The starting design is a 124-residue nanobody set against a zinc-ribbon domain-containing protein from Streptomyces.

Target sequence: MGYELRAQYAEGASPSSAGPLLEIWHMTEEGETQALCGRRLDPAAWTQPSTAWGTPAADPFCRECGVRYLRMGVG

Starting nanobody: QVQLQESGGGLVQPGGSLRLSCAASGFTFSKYVMSWVRQAPGEGREWVSGIMPNGSFKDYADSVKGRFTIARDNVKNTLYLLMDSLKSDDTAVYYCAKRDGIFGTYQPIRSHSWGQGTQVTVSS

A model of the two together, with the target as the first chain:
């Protein structure tokens, strides 16, 4: 139905680690763990509303997810 | 009533430049993904470029990357396509397209609203 953002952490980091080692934000369908770019993400990873996209709260963000979202509904 | 009006097309020589504009009304422009799509005679529509509602992310088809620039002005409710280094293969009708549904919602493939199009012709 809708989309949300889900974190990818640096190798070896987890959502429960002291001090997040966030690598990048991805876009997924709400409740899903596979990003639009195809990457599988940790089900326990932090999430944010899709409205955070393009703001400092979701920086950096996955370029390929952005591409897939921009092209959605074209073809 | 979504209204999209493209302008700025015309006849240009190879290597030339054009700036297309799309004036939008009837919706909250700043909440929607916008794109440019083109259609050459006898061909299907080709996605050219798209841009996020706040302009923070944009991308291009490989065929135009490095030559075209998409931009939006959310104060003037206008979408732009700056086309440089035009080639004969760029000849097409160019359409402004609004994705139905605000950012972050799923929409079926056929849920775009389209303008009337503006003709770009590149010939020597």
């Amino acid at each position: 139905m809708g989309y949300e953002l889900r974190a990818q952490y640096a190798e070896g980091a987890s959502p429960s680690s002291a001090g997040p080692l966030l690598e990048i934000w991805h876009m997924t369908e709400e409740g899903e763990t596979q990003a639009l770019c195809g990457r599988r993400l940790d089900p326990a990873a932090w999430t944010q509303p899709s409205t955070a996209w393009g703001t400092p709260a979701a920086d950096p963000f996955c370029r390929e997810c952005g591409v897939r979202y921009l092209r959605m509904g074209v073809g | 009533q979504v209204q999209l009006q493209e302008s700025g097309g015309g006849l240009v020589q190879p290597g030339g430049s054009l700036r297309l504009s799309c004036a939008a009304s009837g919706f909250t422009f700043s909440k929607y993904v916008m794109s440019w799509v083109r259609q050459a005679p006898g061909e299907g529509r080709e996605w050219v470029s798209g841009i996020m509602p706040n302009g923070s992310f944009k991308d291009y088809a490989d065929s135009v990357k490095g030559r075209f620039t998409i931009a939006r002005d959310n104060v003037k409710n206008t979408l732009y396509l700056l086309m440089d280094s035009l080639k004969s293969d760029d000849t097409a009708v160019y359409y402004c397209a609004k994705r139905d549904g605000i950012f972050g919602t799923y929409q079926p493939i056929r849920s775009h609203s389209w303008g009337q199009g503006t003709q770009v012709t590149v010939s020597s």

The structures are generated by a model, and the effects on binding are predicted from them, not measured. Residues are numbered sequentially along each chain, without an antibody numbering scheme.

The nanobody sits over the target helix carrying G66, V67, Y69 and L70. From CDR2, M52 and F57 lie against this helix, while D59 forms salt bridges with target R63 and R71. In CDR3, R99 hydrogen-bonds to the backbone at the helix's end, and F103 rests among target M27, S50, W53 and Y69. Binder G104 and Y106 pair with the backbone of the target's N-terminus, and H112 reaches its C-terminal tail.

## Round 1: positions 50 and 112

G50->I/H112->L is computed to be unfavorable, so the start remains the baseline, the best design so far. Binder H112 hydrogen-bonds to the backbone of target G73, which a leucine side chain cannot do, and isoleucine adds bulk where glycine only grazes target L70. The variant cannot be placed reliably, so either explanation is tentative.

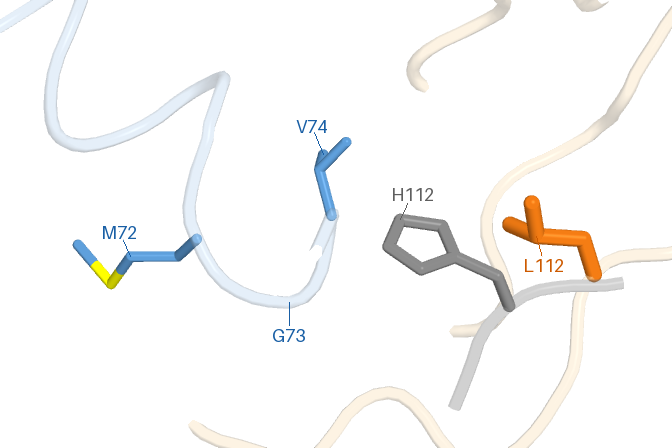
H112->L beside target M72, G73 and V74, with the old side chain gray, the new one orange and the target's residues blue. Throughout, dashed lines are the polar contacts of just the one model drawn; the description keeps to bonds found in a majority of the models.

## Round 2: position 105

T105->R is about neutral in the calculation and is not kept. Threonine only brushes target M1, Y3 and Y69, and arginine is just as loosely engaged with target M1, G2 and Y3. Neither side chain appears to contribute much.

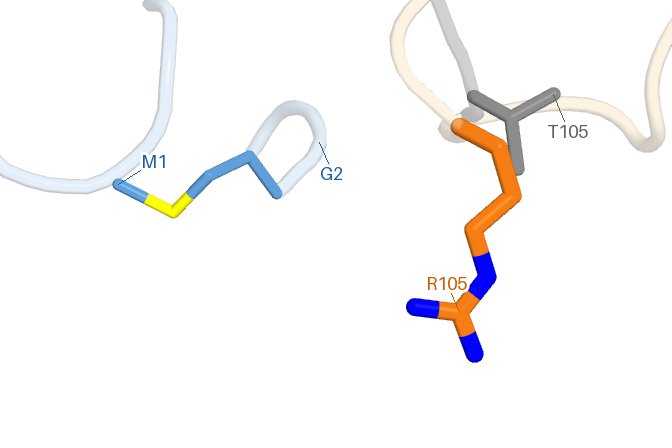
T105->R near target M1 and G2.

## Round 3: positions 99 and 105

With R99->P/T105->L, the nanobody is less likely to bind, by the model. Binder R99 donates hydrogen bonds to the backbone of target Y69, L70 and M72. Proline cannot replace them and also restricts the loop's shape. That is a plausible cost, but no dependable structure emerges, and the leucine's share is unknown.

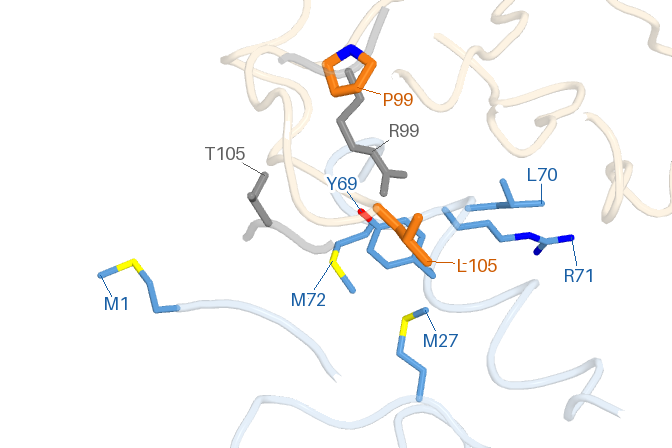
R99->P/T105->L laid onto the baseline pose, with target M1, M27 and Y69 through M72.

## Round 4: positions 102 and 110

The calculation favors I102->T/R110->V, and the pair enters the baseline. Binder R110 has no lasting contact, whereas valine settles against target M72 and G73, offering the tail a compact nonpolar surface. Position 102 stays at the fringe of target Y69. Elsewhere, binder V33 gains target L70 and binder Y106 gains target E29, while R99 gives up its bonds to target L70 and M72. The contacts point toward valine, though neither swap is tested alone.

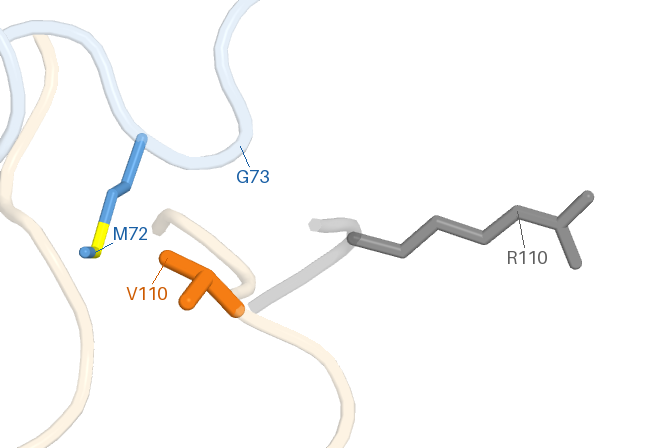
R110->V beside target M72 and G73, with the old binder laid onto the new pose.

## Round 5: position 35

S35->H is computed to be favorable and is carried forward. Serine at this CDR1 position makes no consistent contact, but the larger histidine reaches target L70 and V74. Its ring probably fills space between helix and tail, enough to outweigh binder V33 losing touch with target Y69 and L70.

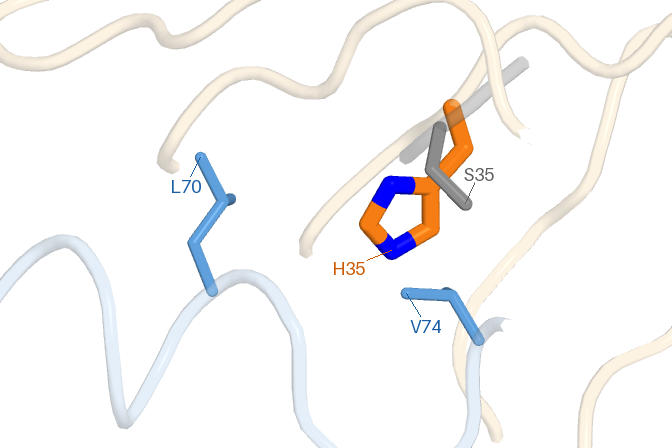
S35->H with target L70 and V74.

## Round 6: position 104

G104->T is strongly disfavored by the calculation. The glycine's backbone hydrogen-bonds to the backbone of target Y3 and to target Y69. Threonine loses these bonds and merely skims target M1, G2 and S50. Although binder F103 picks up a backbone bond to target Y69, a branched side chain apparently prevents the close approach that glycine allows.

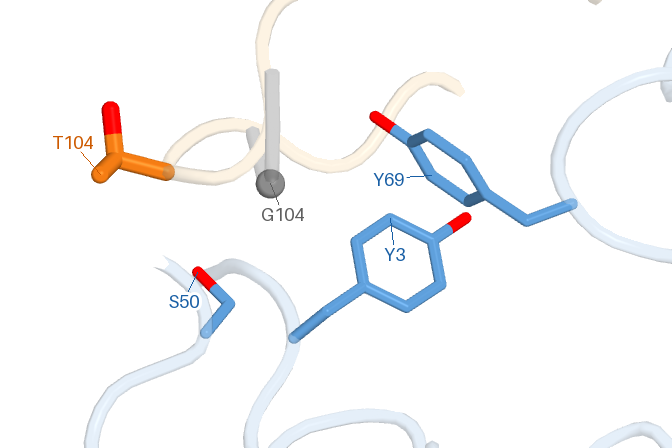
G104->T with target Y3, S50 and Y69.

## Round 7: positions 57 and 110

By the model, F57->W/V110->L is much less likely to bind. Binder F57 fits among target F61, R63, G66, V67 and L70, and V110 lies against the tail. Both swaps enlarge a side chain already in contact, so crowding is possible, but the variant's placement is too uncertain to show it.

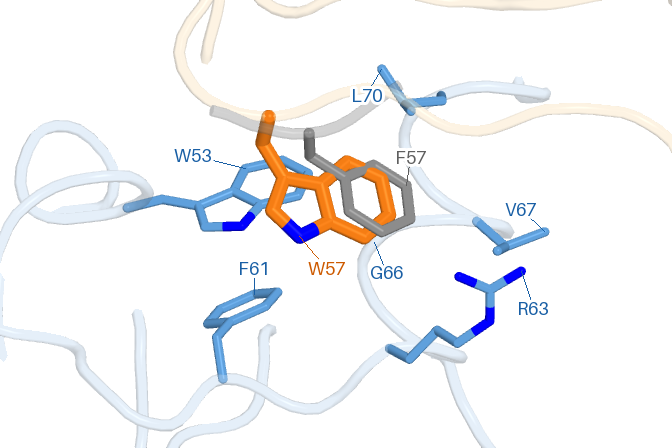
F57->W among target W53, F61, R63, G66, V67 and L70.

## Round 8: positions 57 and 104

F57->Y/G104->W is computed to be highly unfavorable. Tyrosine brings a hydroxyl to the largely nonpolar site of binder F57, and tryptophan puts a large ring where glycine meets target Y3. There is no trustworthy pose, though round 6 suggests that losing the glycine could be enough.

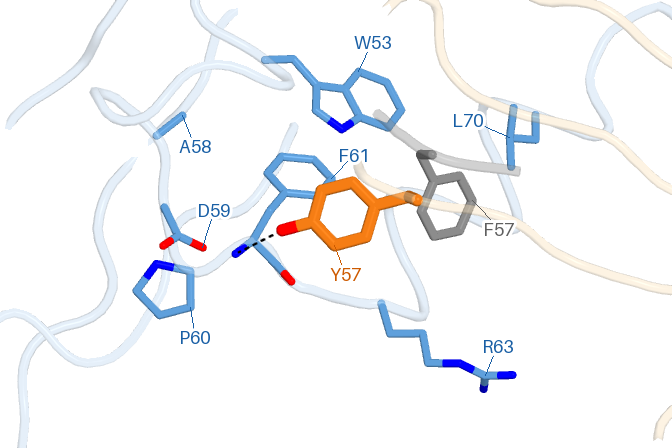
F57->Y near target W53, P60, F61, R63 and L70.

## Round 9: positions 99 and 110

The calculation heavily disfavors R99->V/V110->Q. Neither new residue holds a contact, so the arginine's bond to the backbone of target Y69 disappears along with the valine's fit against target M72 and G73. Binder Y106 shifts from target Y3 and E29 to Y69 and M72, which evidently does not compensate.

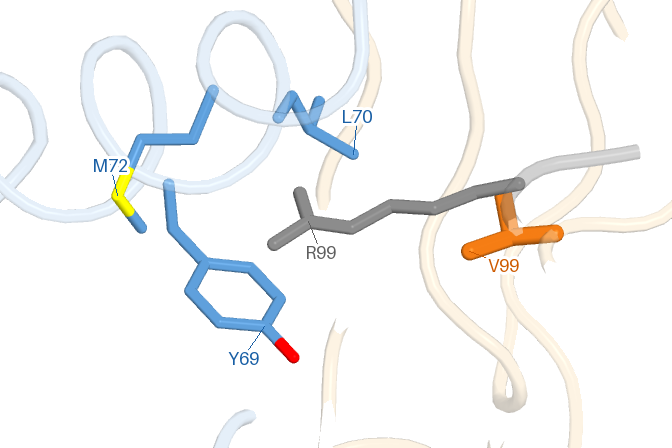
R99->V with target Y69, L70 and M72.

## Round 10: positions 52 and 106

M52->V/Y106->E makes binding less likely, by the model. Methionine spans target G66, Y69 and L70, whereas the shorter valine meets only target W53. Glutamate hydrogen-bonds to target Y69 but gives up the tyrosine's backbone bond to target M1 and its contacts with the N-terminus and target E29. Either retreat could account for the result.

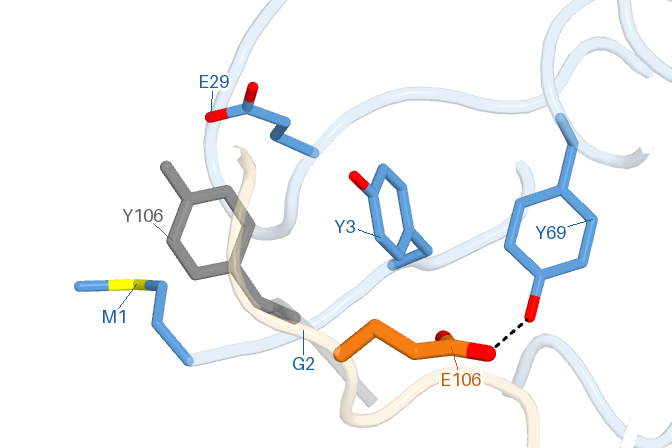
Y106->E with target M1, G2, Y3, E29 and Y69.

## Round 11: positions 103 and 104

F103->Y/G104->Y is computed to be very unfavorable. The ring at binder position 103 leaves its site among target M27, S50, W53 and Y69, and the backbone bonds at 104 vanish. Both tyrosines only graze the target's N-terminus, suggesting that this part of CDR3 no longer seats.

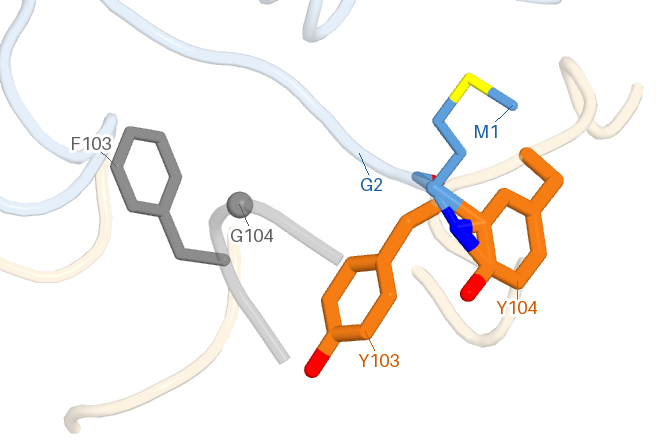
F103->Y/G104->Y near target M1 and G2, with the old binder laid onto the new pose.

## Round 12: positions 99 and 103

A nanobody carrying R99->L/F103->Y is far less likely to bind, by the model. Leucine cannot reproduce the arginine's hydrogen bond to target Y69, and tyrosine adds a polar group to the ring beside target M27 and W53. With no reliable arrangement for the variant, these remain inferences from the baseline.

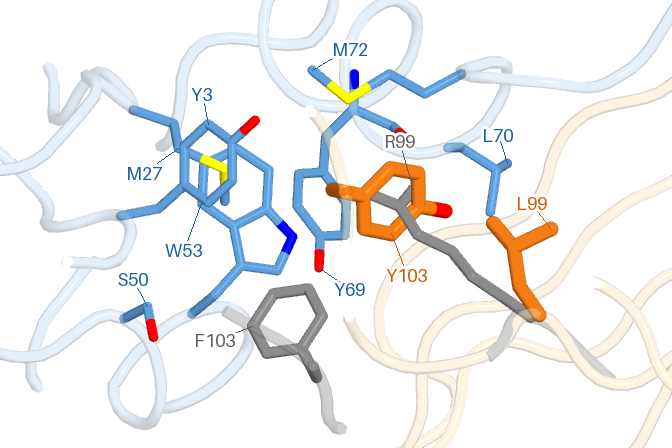
R99->L/F103->Y laid onto the baseline pose, with target M27, S50, W53, Y69 and M72.

## Round 13: positions 59 and 102

D59->Y/T102->E is favored by the calculation and becomes the baseline. Binder position 59 trades a salt bridge with target R71 for ring contact with target L70 and R71, while 102 remains marginal to target Y69. Binder V33 regains target L70, although binder H35 loses its contacts and W47 leaves target R71. Covering the helix may be worth more than the charge pair, but the glutamate's contribution is not separated.

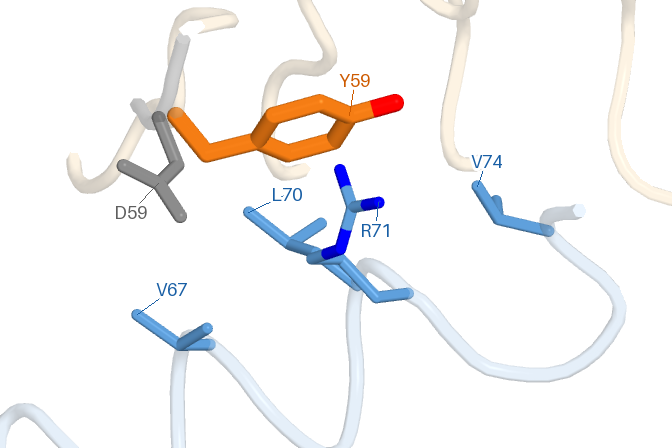
D59->Y with target V67, L70, R71 and V74.

## Round 14: positions 54 and 110

N54->L/V110->T is computed to be strongly unfavorable. Binder N54 hydrogen-bonds to the backbone of target W53 in this baseline, and leucine finds no stable contact in its place. Threonine, similar to valine in shape but polar, keeps target G73 and loses M72. Both losses may matter.

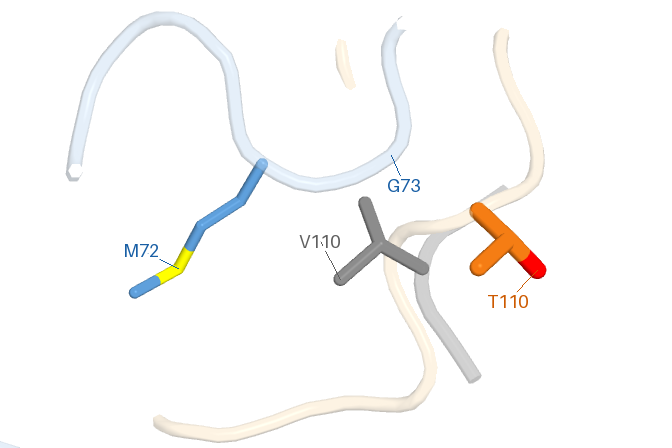
V110->T beside target M72 and G73.

## Round 15: positions 33 and 54

The calculation sharply disfavors V33->T/N54->D. Threonine adds polarity where binder V33 meets target L70, and aspartate lacks the amide donor that asparagine can offer the backbone of target W53. The model settles on no clear pose, so neither cause is confirmed.

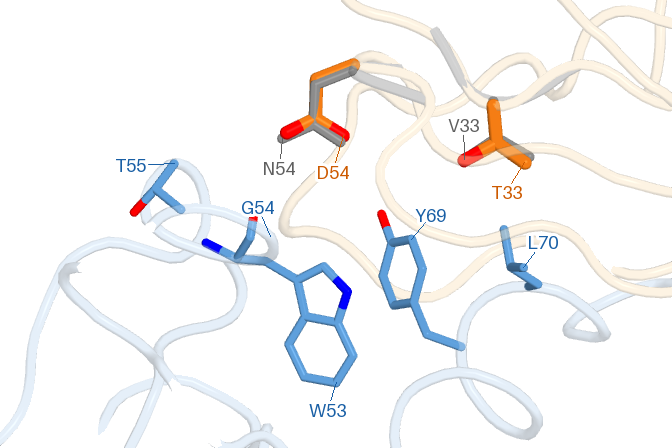
V33->T/N54->D laid onto the baseline pose, with target W53, G54, T55, Y69 and L70.

## Round 16: positions 51 and 103

I51->K/F103->Y is less likely to bind than the baseline, by the model. Position 51 hardly reaches target L70 with either residue. Tyrosine gains a hydrogen bond to the backbone of target S50 but loses target M27 and W53, possibly a poor exchange for nonpolar contact. Binder N54 also loses its bond to target W53, while binder H35 recovers its contacts.

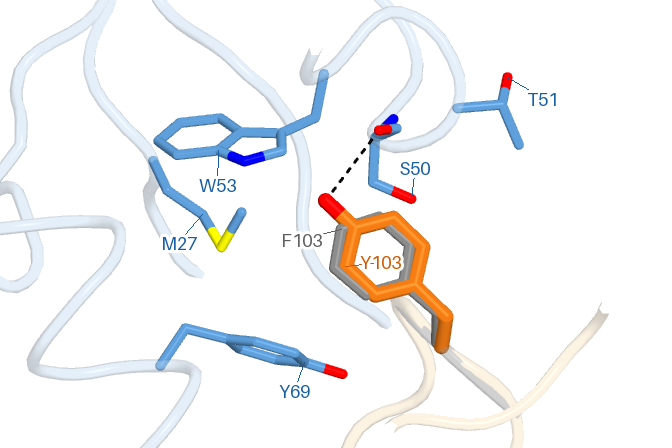
F103->Y among target M27, S50, T51, W53 and Y69.

## Round 17: position 110

V110->F is computed to be unfavorable. Phenylalanine touches target M72 and G73 just as valine does, but binder Y106 loses its backbone bond to target M1. The larger ring seems to disturb the loop without reaching anything new.

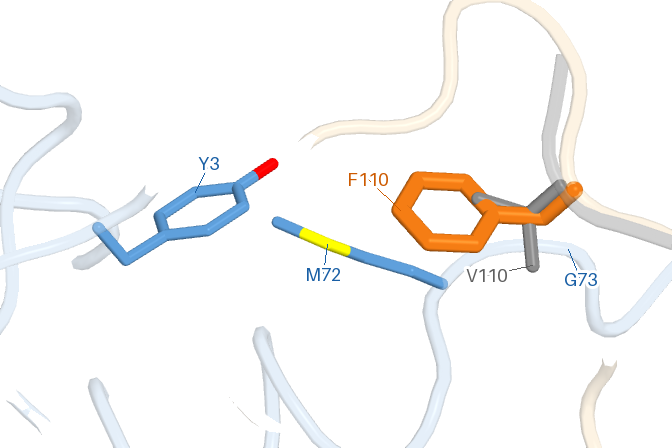
V110->F with target Y3, M72 and G73.

## The final design

The best design is the baseline from round 13, which carries S35->H/D59->Y/I102->E/R110->V relative to the start. By the model, it is far more likely to bind than the starting nanobody, and its interface is predicted with confidence.

Final sequence: QVQLQESGGGLVQPGGSLRLSCAASGFTFSKYVMHWVRQAPGEGREWVSGIMPNGSFKYYADSVKGRFTIARDNVKNTLYLLMDSLKSDDTAVYYCAKRDGEFGTYQPIVSHSWGQGTQVTVSS

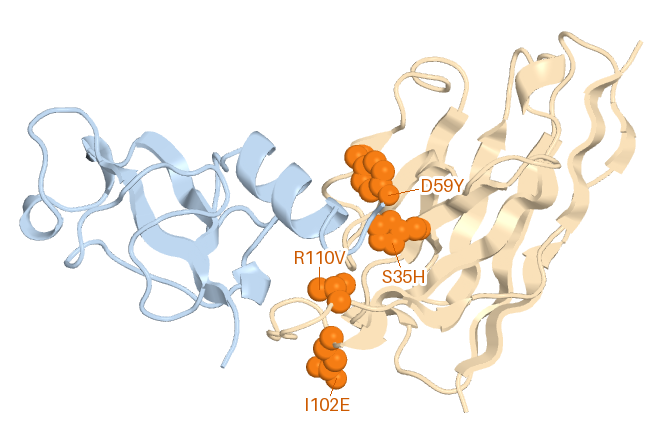
The whole final complex, with the target pale blue, the binder pale orange and side chains that differ from the start as orange spheres.

The predictions favor a binder that covers the target helix around Y69 and L70 with nonpolar and aromatic side chains. Binder V33, M52, F57 and Y59 supply that surface, and F103 extends it toward target M27 and W53. Histidine is favored over serine at binder position 35, although its direct contacts do not persist in the final complex. Against target M72 and G73, a compact nonpolar valine at 110 fares best among the residues tried.

The favored designs also hydrogen-bond to exposed target backbone: binder N54 to target W53, R99 to target Y69, G104 to target Y3 and Y106 to target M1. This argues for side-chain donors at 54 and 99, glycine at 104 and keeping the tyrosine at 106. Binder positions 102 and 105 make little contact and appear more permissive.

The clearest things to avoid, each seen in a single swap, are added bulk at binder position 104 and a large ring at 110. Paired swaps also caution, with less certain attribution, against replacing N54 or R99, enlarging F57, adding a hydroxyl to F103 or making position 110 polar.